# Side-chain swaps in a minibinder against an Elizabethkingia lipocalin-like domain-containing protein

Target, a lipocalin-like domain-containing protein from Elizabethkingia: MKRTIKILAIAIATLGVVTTSCSSNRDDEHQTAKYNVTGNWHITAYIDSLGNVADHSKDNYYMEFDKDMSYITNYLDQNVSGKYVYEGSDRVIVSTNVKGKVYYKITKMTGNELELTTYTPDGQDAGETYRLKK

Starting binder: SNPDDLSLEALFRVIAILEERDDPPGVNDYLNALLRKTKDEDEALTERIFDRMARFFERLPPEEGWEIRSTRRLLEHYREAQARERERERERQQ

A model of the two together, with the target as the first chain:
Amino acid sequence: MKRTIKILAIAIATLGVVTTSCSSNRDDEHQTAKYNVTGNWHITAYIDSLGNVADHSKDNYYMEFDKDMSYITNYLDQNVSGKYVYEGSDRVIVSTNVKGKVYYKITKMTGNELELTTYTPDGQDAGETYRLKK
Amino acid sequence: SNPDDLSLEALFRVIAILEERDDPPGVNDYLNALLRKTKDEDEALTERIFDRMARFFERLPPEEGWEIRSTRRLLEHYREAQARERERERERQQ
Repeated sequence: MKRTIKILAIAIATLGVVTTSCSSNRDDEHQTAKYNVTGNWHITAYIDSLGNVADHSKDNYYMEFDKDMSYITNYLDQNVSGKYVYEGSDRVIVSTNVKGKVYYKITKMTGNELELTTYTPDGQDAGETYRLKK
Repeated sequence: SNPDDLSLEALFRVIAILEERDDPPGVNDYLNALLRKTKDEDEALTERIFDRMARFFERLPPEEGWEIRSTRRLLEHYREAQARERERERERQQ
């Protein structure tokens, strides 16, 4: 009763984990990222694969991409750290020590807005989208 | 089962078992469940759980200290949020 919402950690929000098969890809040596995702981004919304929207504009959830290629998030009060790399011009792959890999496509970026949509390595699944704002 | 359905005592026991069995994903999940139970109830305990989480990240295979830096950033964000909440509480009491 002391809290209004108890959202299970890691639920569907970070669940690219089941698609992880540890693969070392060398493709990023030939591609230059079109976008720079570095920064501390507030997570303002999560959109599941069915289009349902969780509004987080009043919550303190974030993703932080550092210039040393490290990554942290506290989404749904699940504190996770890892590393990221760019893949191609519009993709970011996040590797965590505890959750495996999550594959993001950059589906929108302006100076203060970023949208990341998850996909599987084979490209088959409809993704979950995170709306981020500086 | 679901970590959020366990009592604090049960969570501590499960974490100890998972640590003994070297299950980092399991330890991380249950430490975060502890954080969710304590963060609005017991600030001192919450700080100790964050410190334990930081030490847990240090046990993972090292990659030249990035886990320590990233864990310290997580702790810094928590402390900033607590400071902001204390300021809001003071304003409500005026």

All structures and binding effects described here were computed, not measured.

## Trial 1: N32Y

Binder N32, in helix 2, rested against target Q78 and hydrogen-bonded to both the backbone and side chain of N79. N32Y scored far below the starting design and could not be placed reliably on the target. Tyrosine probably could not reproduce the close-range bonds of a small amide.

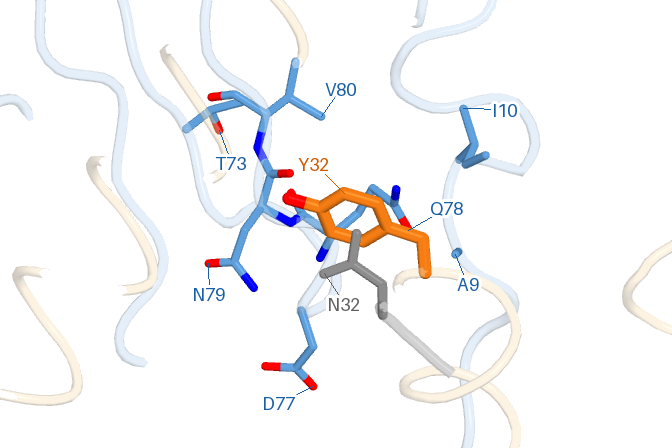
N32Y overlaid on the earlier pose near target Q78 and N79, with the old side chain gray, the new one orange and target residues blue. Each close-up shows one of several predicted models, with close polar atoms joined by dashes; the description keeps to bonds found in a majority of the models.

## Trial 2: A81E

In helix 4, binder A81 had no consistent target contact. With A81E, the design scored far above the start and became the current lead. The glutamate touched and hydrogen-bonded to target N60, apparently reaching a polar partner that alanine could not. Binder T71 also gained a hydrogen bond to target S81.

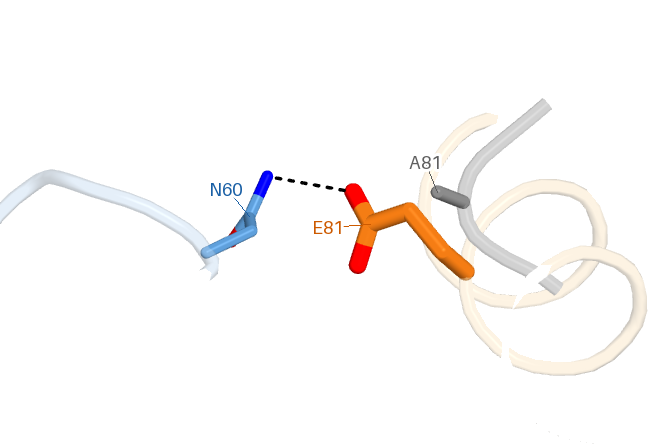
A81E beside target N60.

## Trial 3: E64Y

Binder E64, a loop residue, only grazed target N97. E64Y scored below the current lead and was dropped.

The ring lay against target N97, which also bonded to the backbone of binder E63, and binder W66 met target M69 and S70. However, binder N28 and F50 lost contacts with target N79, and binder T71 lost its bond to target S81. Those losses may have outweighed the gains.

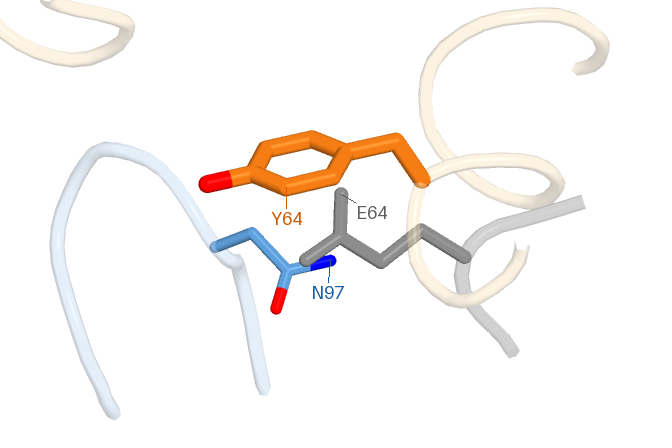
E64Y near target N97, with the old binder overlaid on the new pose.

## Trial 4: H77Y

Binder H77, in helix 4, leaned on target Y62 and hydrogen-bonded to target E64. The H77Y swap scored far below the current lead, leaving no trustworthy model of the complex. Although still aromatic, tyrosine is longer and likely put its polar group out of position.

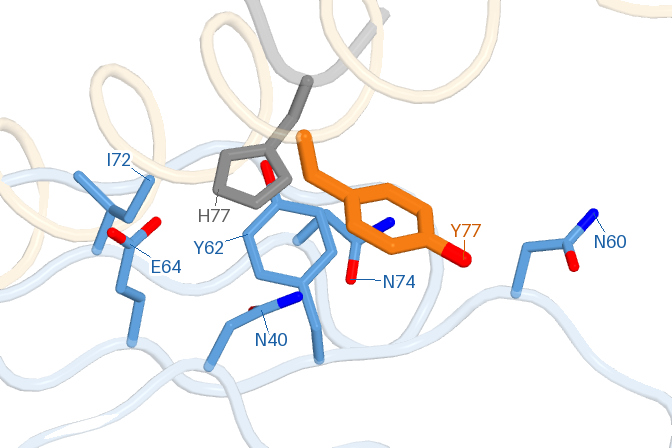
H77Y overlaid on the earlier pose near target Y62 and E64.

## Trial 5: W66Y + S70G

Both old helix 4 residues made only light contact in the current lead: W66 with target G82 and K83, and binder S70 with target S70, Y71, I72, S81 and G82. Together the swaps scored far above that design, and both were carried forward.

Binder Y66 settled against target N97, while G70 just brushed target S70, I72 and S81. Glycine usually costs helix stability, but here it may have let the helix fit better against the target's strands. This trial alone could not assign the credit.

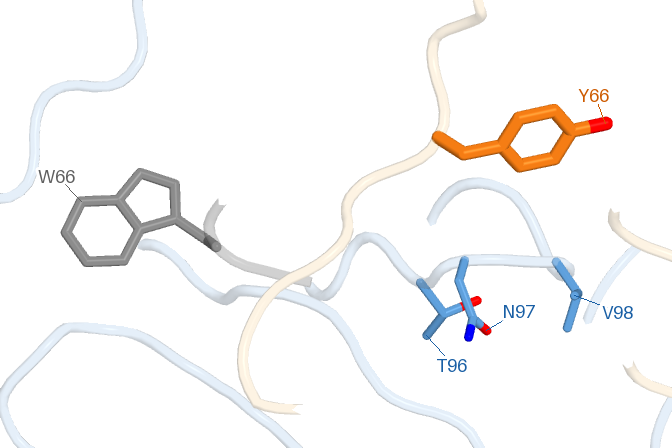
W66Y near target T96, N97 and V98, with the old binder overlaid on the new pose.

## Trial 6: R69K

From helix 4, binder R69 hydrogen-bonded to the backbone of target D68. R69K scored far below the current lead, and its placement was uncertain. Since the charge was preserved, arginine's reach or its several hydrogen-bond donors probably mattered.

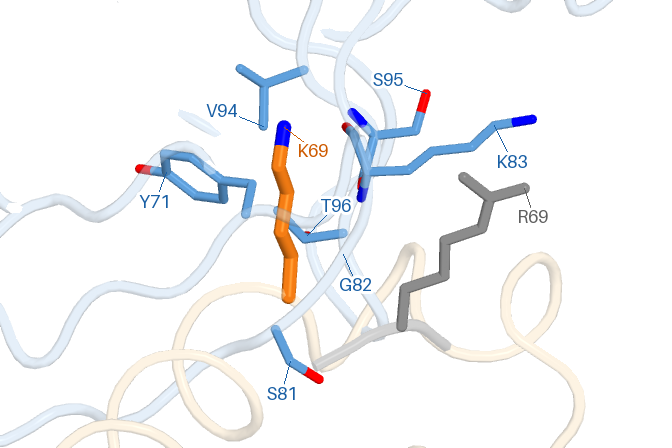
R69K overlaid on the earlier pose near target S81, G82 and K83.

## Trial 7: L35V

Binder L35, in helix 2, made marginal contact with target N79. The valine variant scored far below the current lead and had no dependable binding mode. So faint a contact did not explain the drop; valine's poorer fit in helices may have contributed.

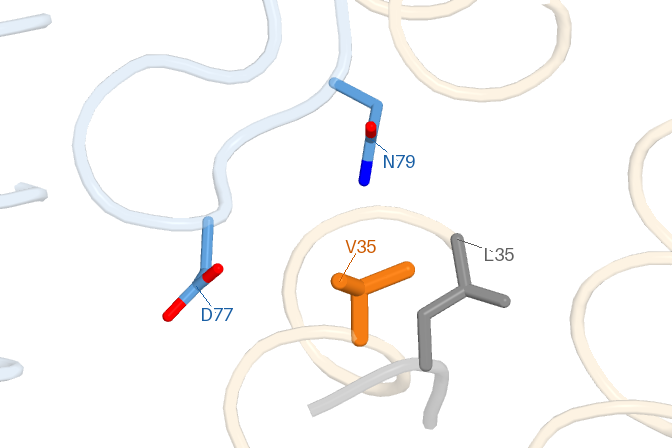
L35V overlaid on the earlier pose near target D77 and N79.

## Trial 8: T71I

Binder T71, in helix 4, by now only skimmed target S81. T71I scored about level with the current lead and was not kept. Isoleucine made the same light contact, suggesting that the threonine hydroxyl added little here.

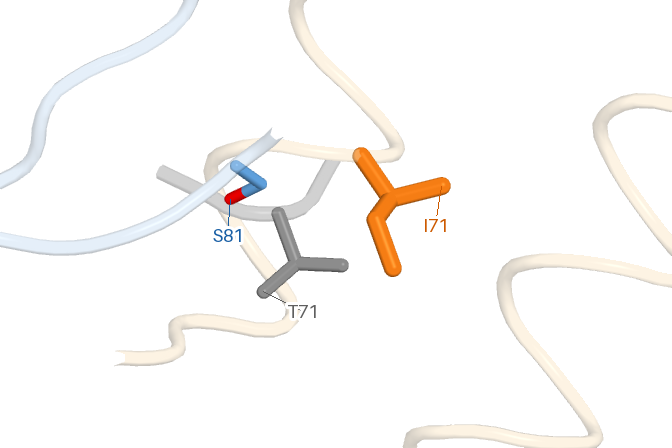
T71I beside target S81.

## Trial 9: D4Y + H77N

Binder D4, in a loop, had no lasting target contact, whereas H77 sat against target Y62 and E64 and hydrogen-bonded to the latter. The pair scored far below the current lead, with no convincing complex. Given trial 4, losing histidine was the likelier cause, although D4Y was never tested alone.

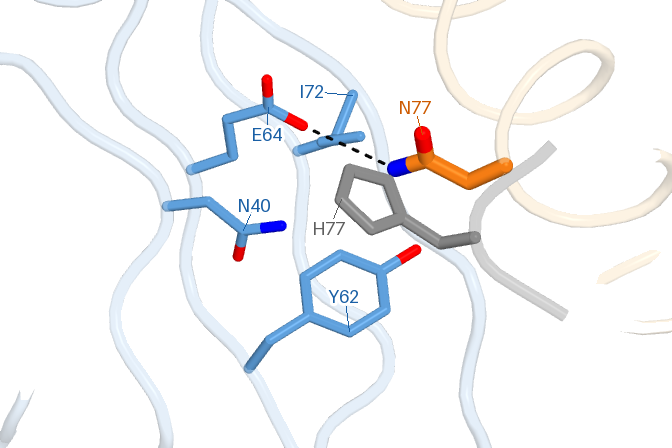
H77N among target N40, Y62, E64 and I72.

## Trial 10: Y66N

Binder Y66 lay against target N97. Replacing it with asparagine gave a design that scored below the current lead. The binder docked differently, with N66 hydrogen-bonding to target D66 and the backbone of K67, and touching K67 as well. A large ring here may have helped hold the earlier orientation.

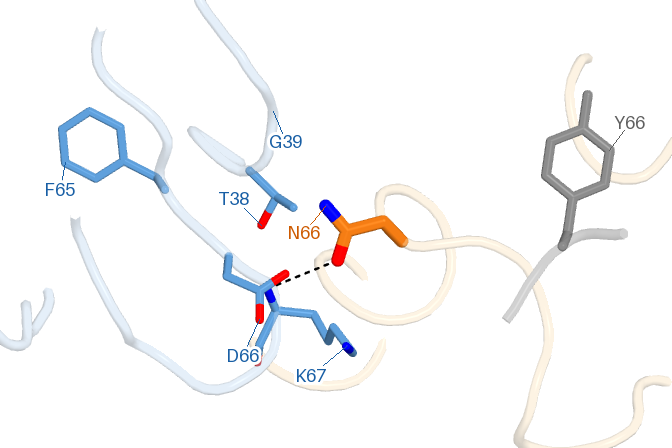
Y66N near target D66 and K67, with the old binder overlaid on the new pose.

## Trial 11: K39I

In helix 2, binder K39 rested on target D77. K39I scored far below the current lead and yielded no reliable pose. The likely problem was trading a flexible, positive side chain for a branched hydrocarbon beside an acidic residue.

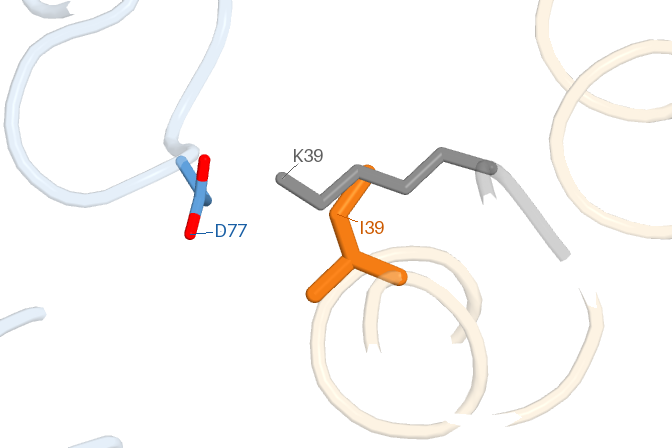
K39I overlaid on the earlier pose beside target D77.

## Trial 12: R73K

Binder R73, in helix 4, formed salt bridges with target E64 and D66, hydrogen-bonded to target S70, and pressed against D66 and I72. The lysine version scored far below the current lead. It kept the bridge to target E64 and touched Y62, but lost the other partners. A single amine apparently could not span the network that arginine's broad guanidinium group had held.

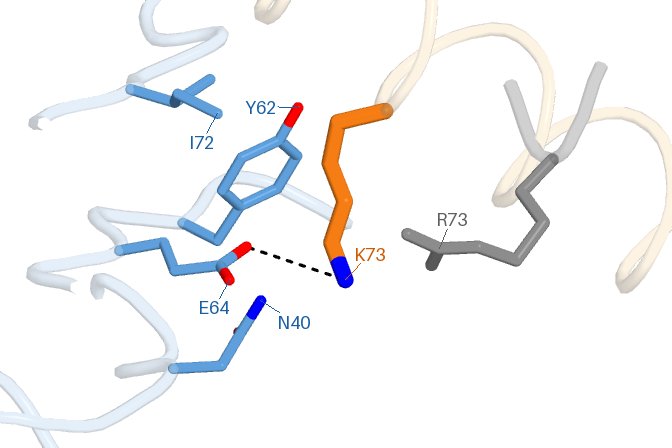
R73K near target Y62, E64 and I72, with the old binder overlaid on the new pose.

## Trial 13: L35I

This swap replaced binder L35, still only grazing target N79, with its isomer. L35I scored far below the current lead and could not be docked with confidence. Isoleucine and valine both branch next to the backbone, so leucine's shape may have supported helix 2 or the binder's own packing.

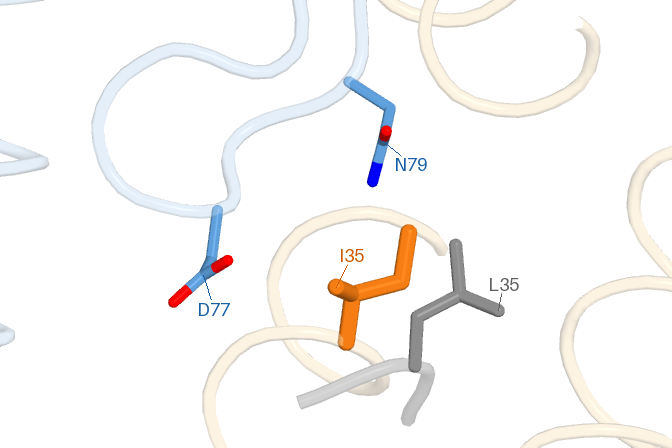
L35I overlaid on the earlier pose near target D77 and N79.

## Trial 14: N28Y + E67Y

Binder N28, in helix 2, hydrogen-bonded to the backbone of target N79 and touched V98; binder E67, in helix 4, lay against target K83. The double swap scored far below the current lead.

In a shifted pose, Y28 contacted target N79, V80, S81 and N97, hydrogen-bonding to V80 and S81, and binder Y67 also met N97. Meanwhile, binder D29 lost its bond to target Q78, and binder N32 lost its Q78 contact and its bond to the N79 backbone. The rings seemed to gain their contacts at the expense of helix 2's existing grip.

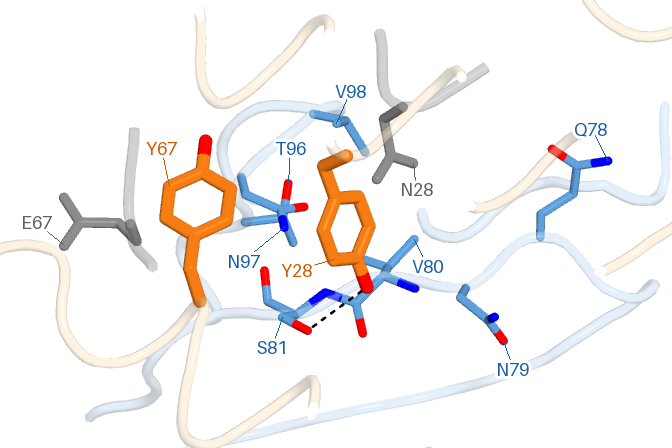
N28Y + E67Y near target N79, V80, S81 and N97.

## Trial 15: E64Y

This swap was repeated on a binder now carrying W66Y + S70G, where E64 had no steady partner on the target. It scored above the current lead and was carried forward.

As before, Y64 lay against target N97, which bonded to the backbone of binder E63. This time binder E67 also bonded to the N97 backbone, and binder D29 gained a salt bridge with target K99. The losses of trial 3 did not recur, perhaps because the altered helix 4 accommodated the ring better.

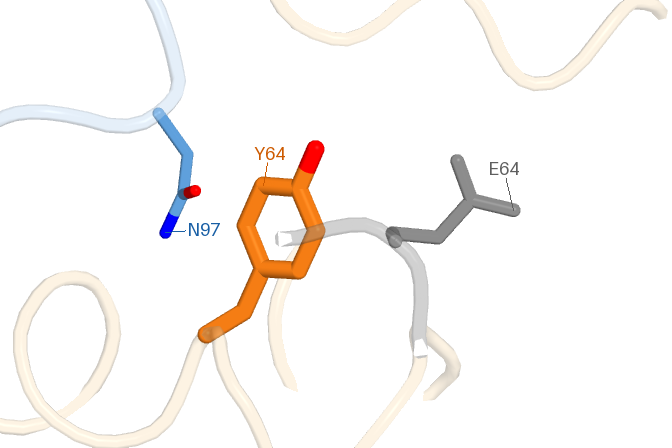
E64Y beside target N97, with the old binder overlaid on the new pose.

## Trial 16: R36H + E67S

Binder R36, in helix 2, touched target D77 and hydrogen-bonded to its backbone and to Q78. Binder E67 lay against target N97, bonded to its side chain and backbone, and used its own backbone to bond to target S81. The combination scored far below the current lead.

H36 kept the D77 contacts but lost Q78, while S67 merely brushed target S70, S81, G82 and K83. Binder D29 and K39 lost target K99 and D77, respectively, and binder F57 moved from target V98 to N97. Both replacements may have been too short, but their effects were not separated.

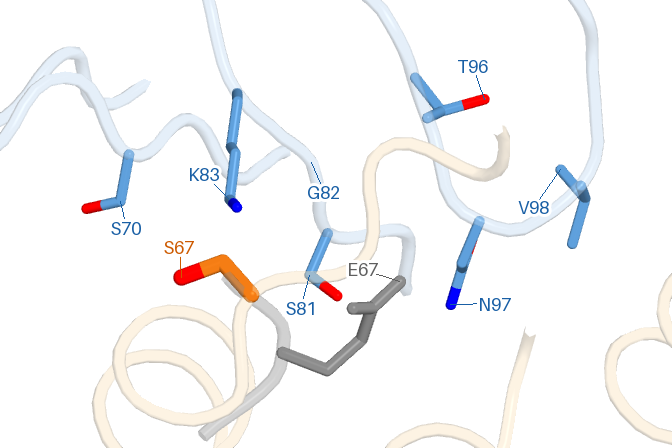
E67S near target S81, G82, K83 and N97.

## Trial 17: Y64L

The ring of binder Y64 rested on target N97. With leucine there, the design scored far below the current lead, and no pose was dependable. A flat ring probably suited the planar amide of N97 better than a branched aliphatic group did.

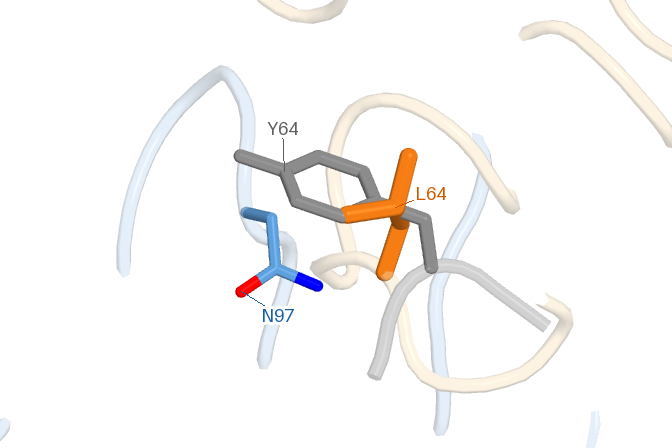
Y64L overlaid on the earlier pose beside target N97.

## Trial 18: E81V

Binder E81 touched and hydrogen-bonded to target N60. E81V scored about the same as the current lead, so glutamate stayed. Valine scarcely reached N60, which suggested that the hydrogen bond alone did not explain trial 2. A side chain larger than alanine may have been enough.

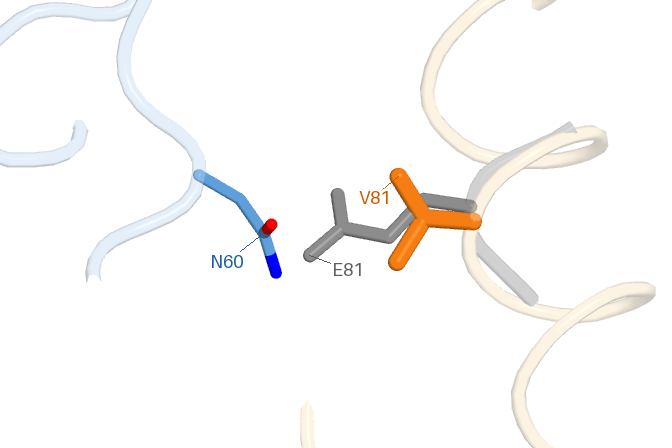
E81V beside target N60.

## Trial 19: Y66W

Binder Y66 now covered target M69, S70, G82 and K83. Restoring tryptophan scored roughly even with the current lead, and tyrosine was retained. W66 covered the same patch, so either ring seemed adequate. This pointed to S70G as the main contributor in trial 5, though the binder had since gained Y64.

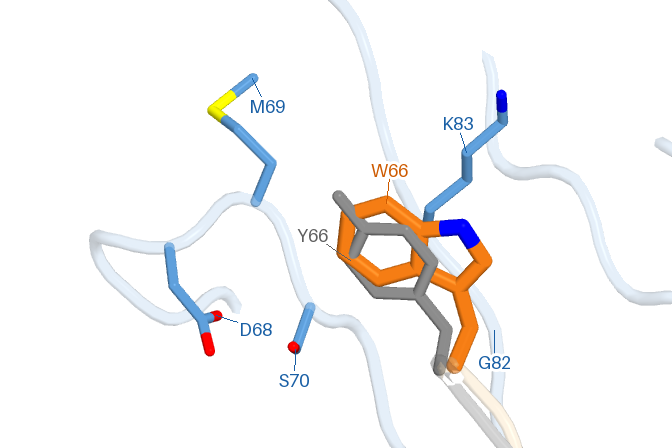
Y66W near target M69, S70, G82 and K83.

## The best design and what the target favored

The best design carried E64Y + W66Y + S70G + A81E. It scored far above the start, and its interface was predicted with confidence.

Final binder: SNPDDLSLEALFRVIAILEERDDPPGVNDYLNALLRKTKDEDEALTERIFDRMARFFERLPPEYGYEIRGTRRLLEHYREEQARERERERERQQ

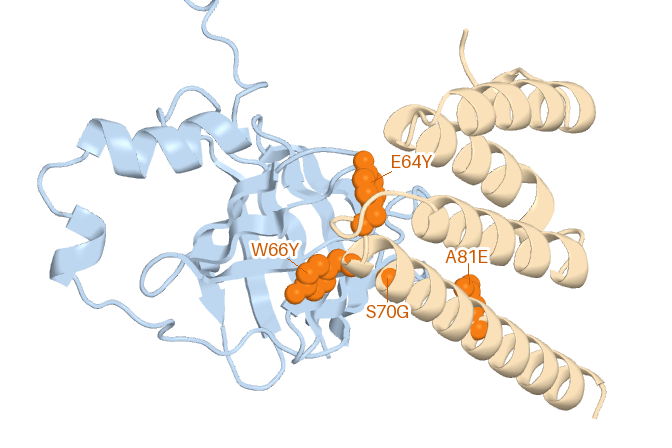
The final complex, with the target pale blue, the binder pale orange and side chains that differ from the start as orange spheres.

The predictions favored a largely polar grip from two helices. On helix 2, that meant a small amide at binder position 32 for target N79, and long, positive side chains at 36 and 39 beside target D77. Binder D29 paired with target K99, and position 35 preferred leucine despite little target contact.

On helix 4, they favored arginines at 69 and 73, facing target D68 and E64, and histidine at 77 against target Y62 and E64. Binder L74, never varied, sat against target Y62, I72 and N79. The higher-scoring designs had tyrosine or tryptophan at 66, glycine at 70, glutamate at 67 and either glutamate or valine at 81. A loop tyrosine at 64, against target N97, helped only after W66Y + S70G was in place.

The predictions argued against lysine in place of either helix 4 arginine, valine or isoleucine at 35, isoleucine at 39, leucine at 64 and asparagine at 66. They also disfavored tyrosine at 32 or 77, where a smaller polar side chain already made hydrogen bonds to the target.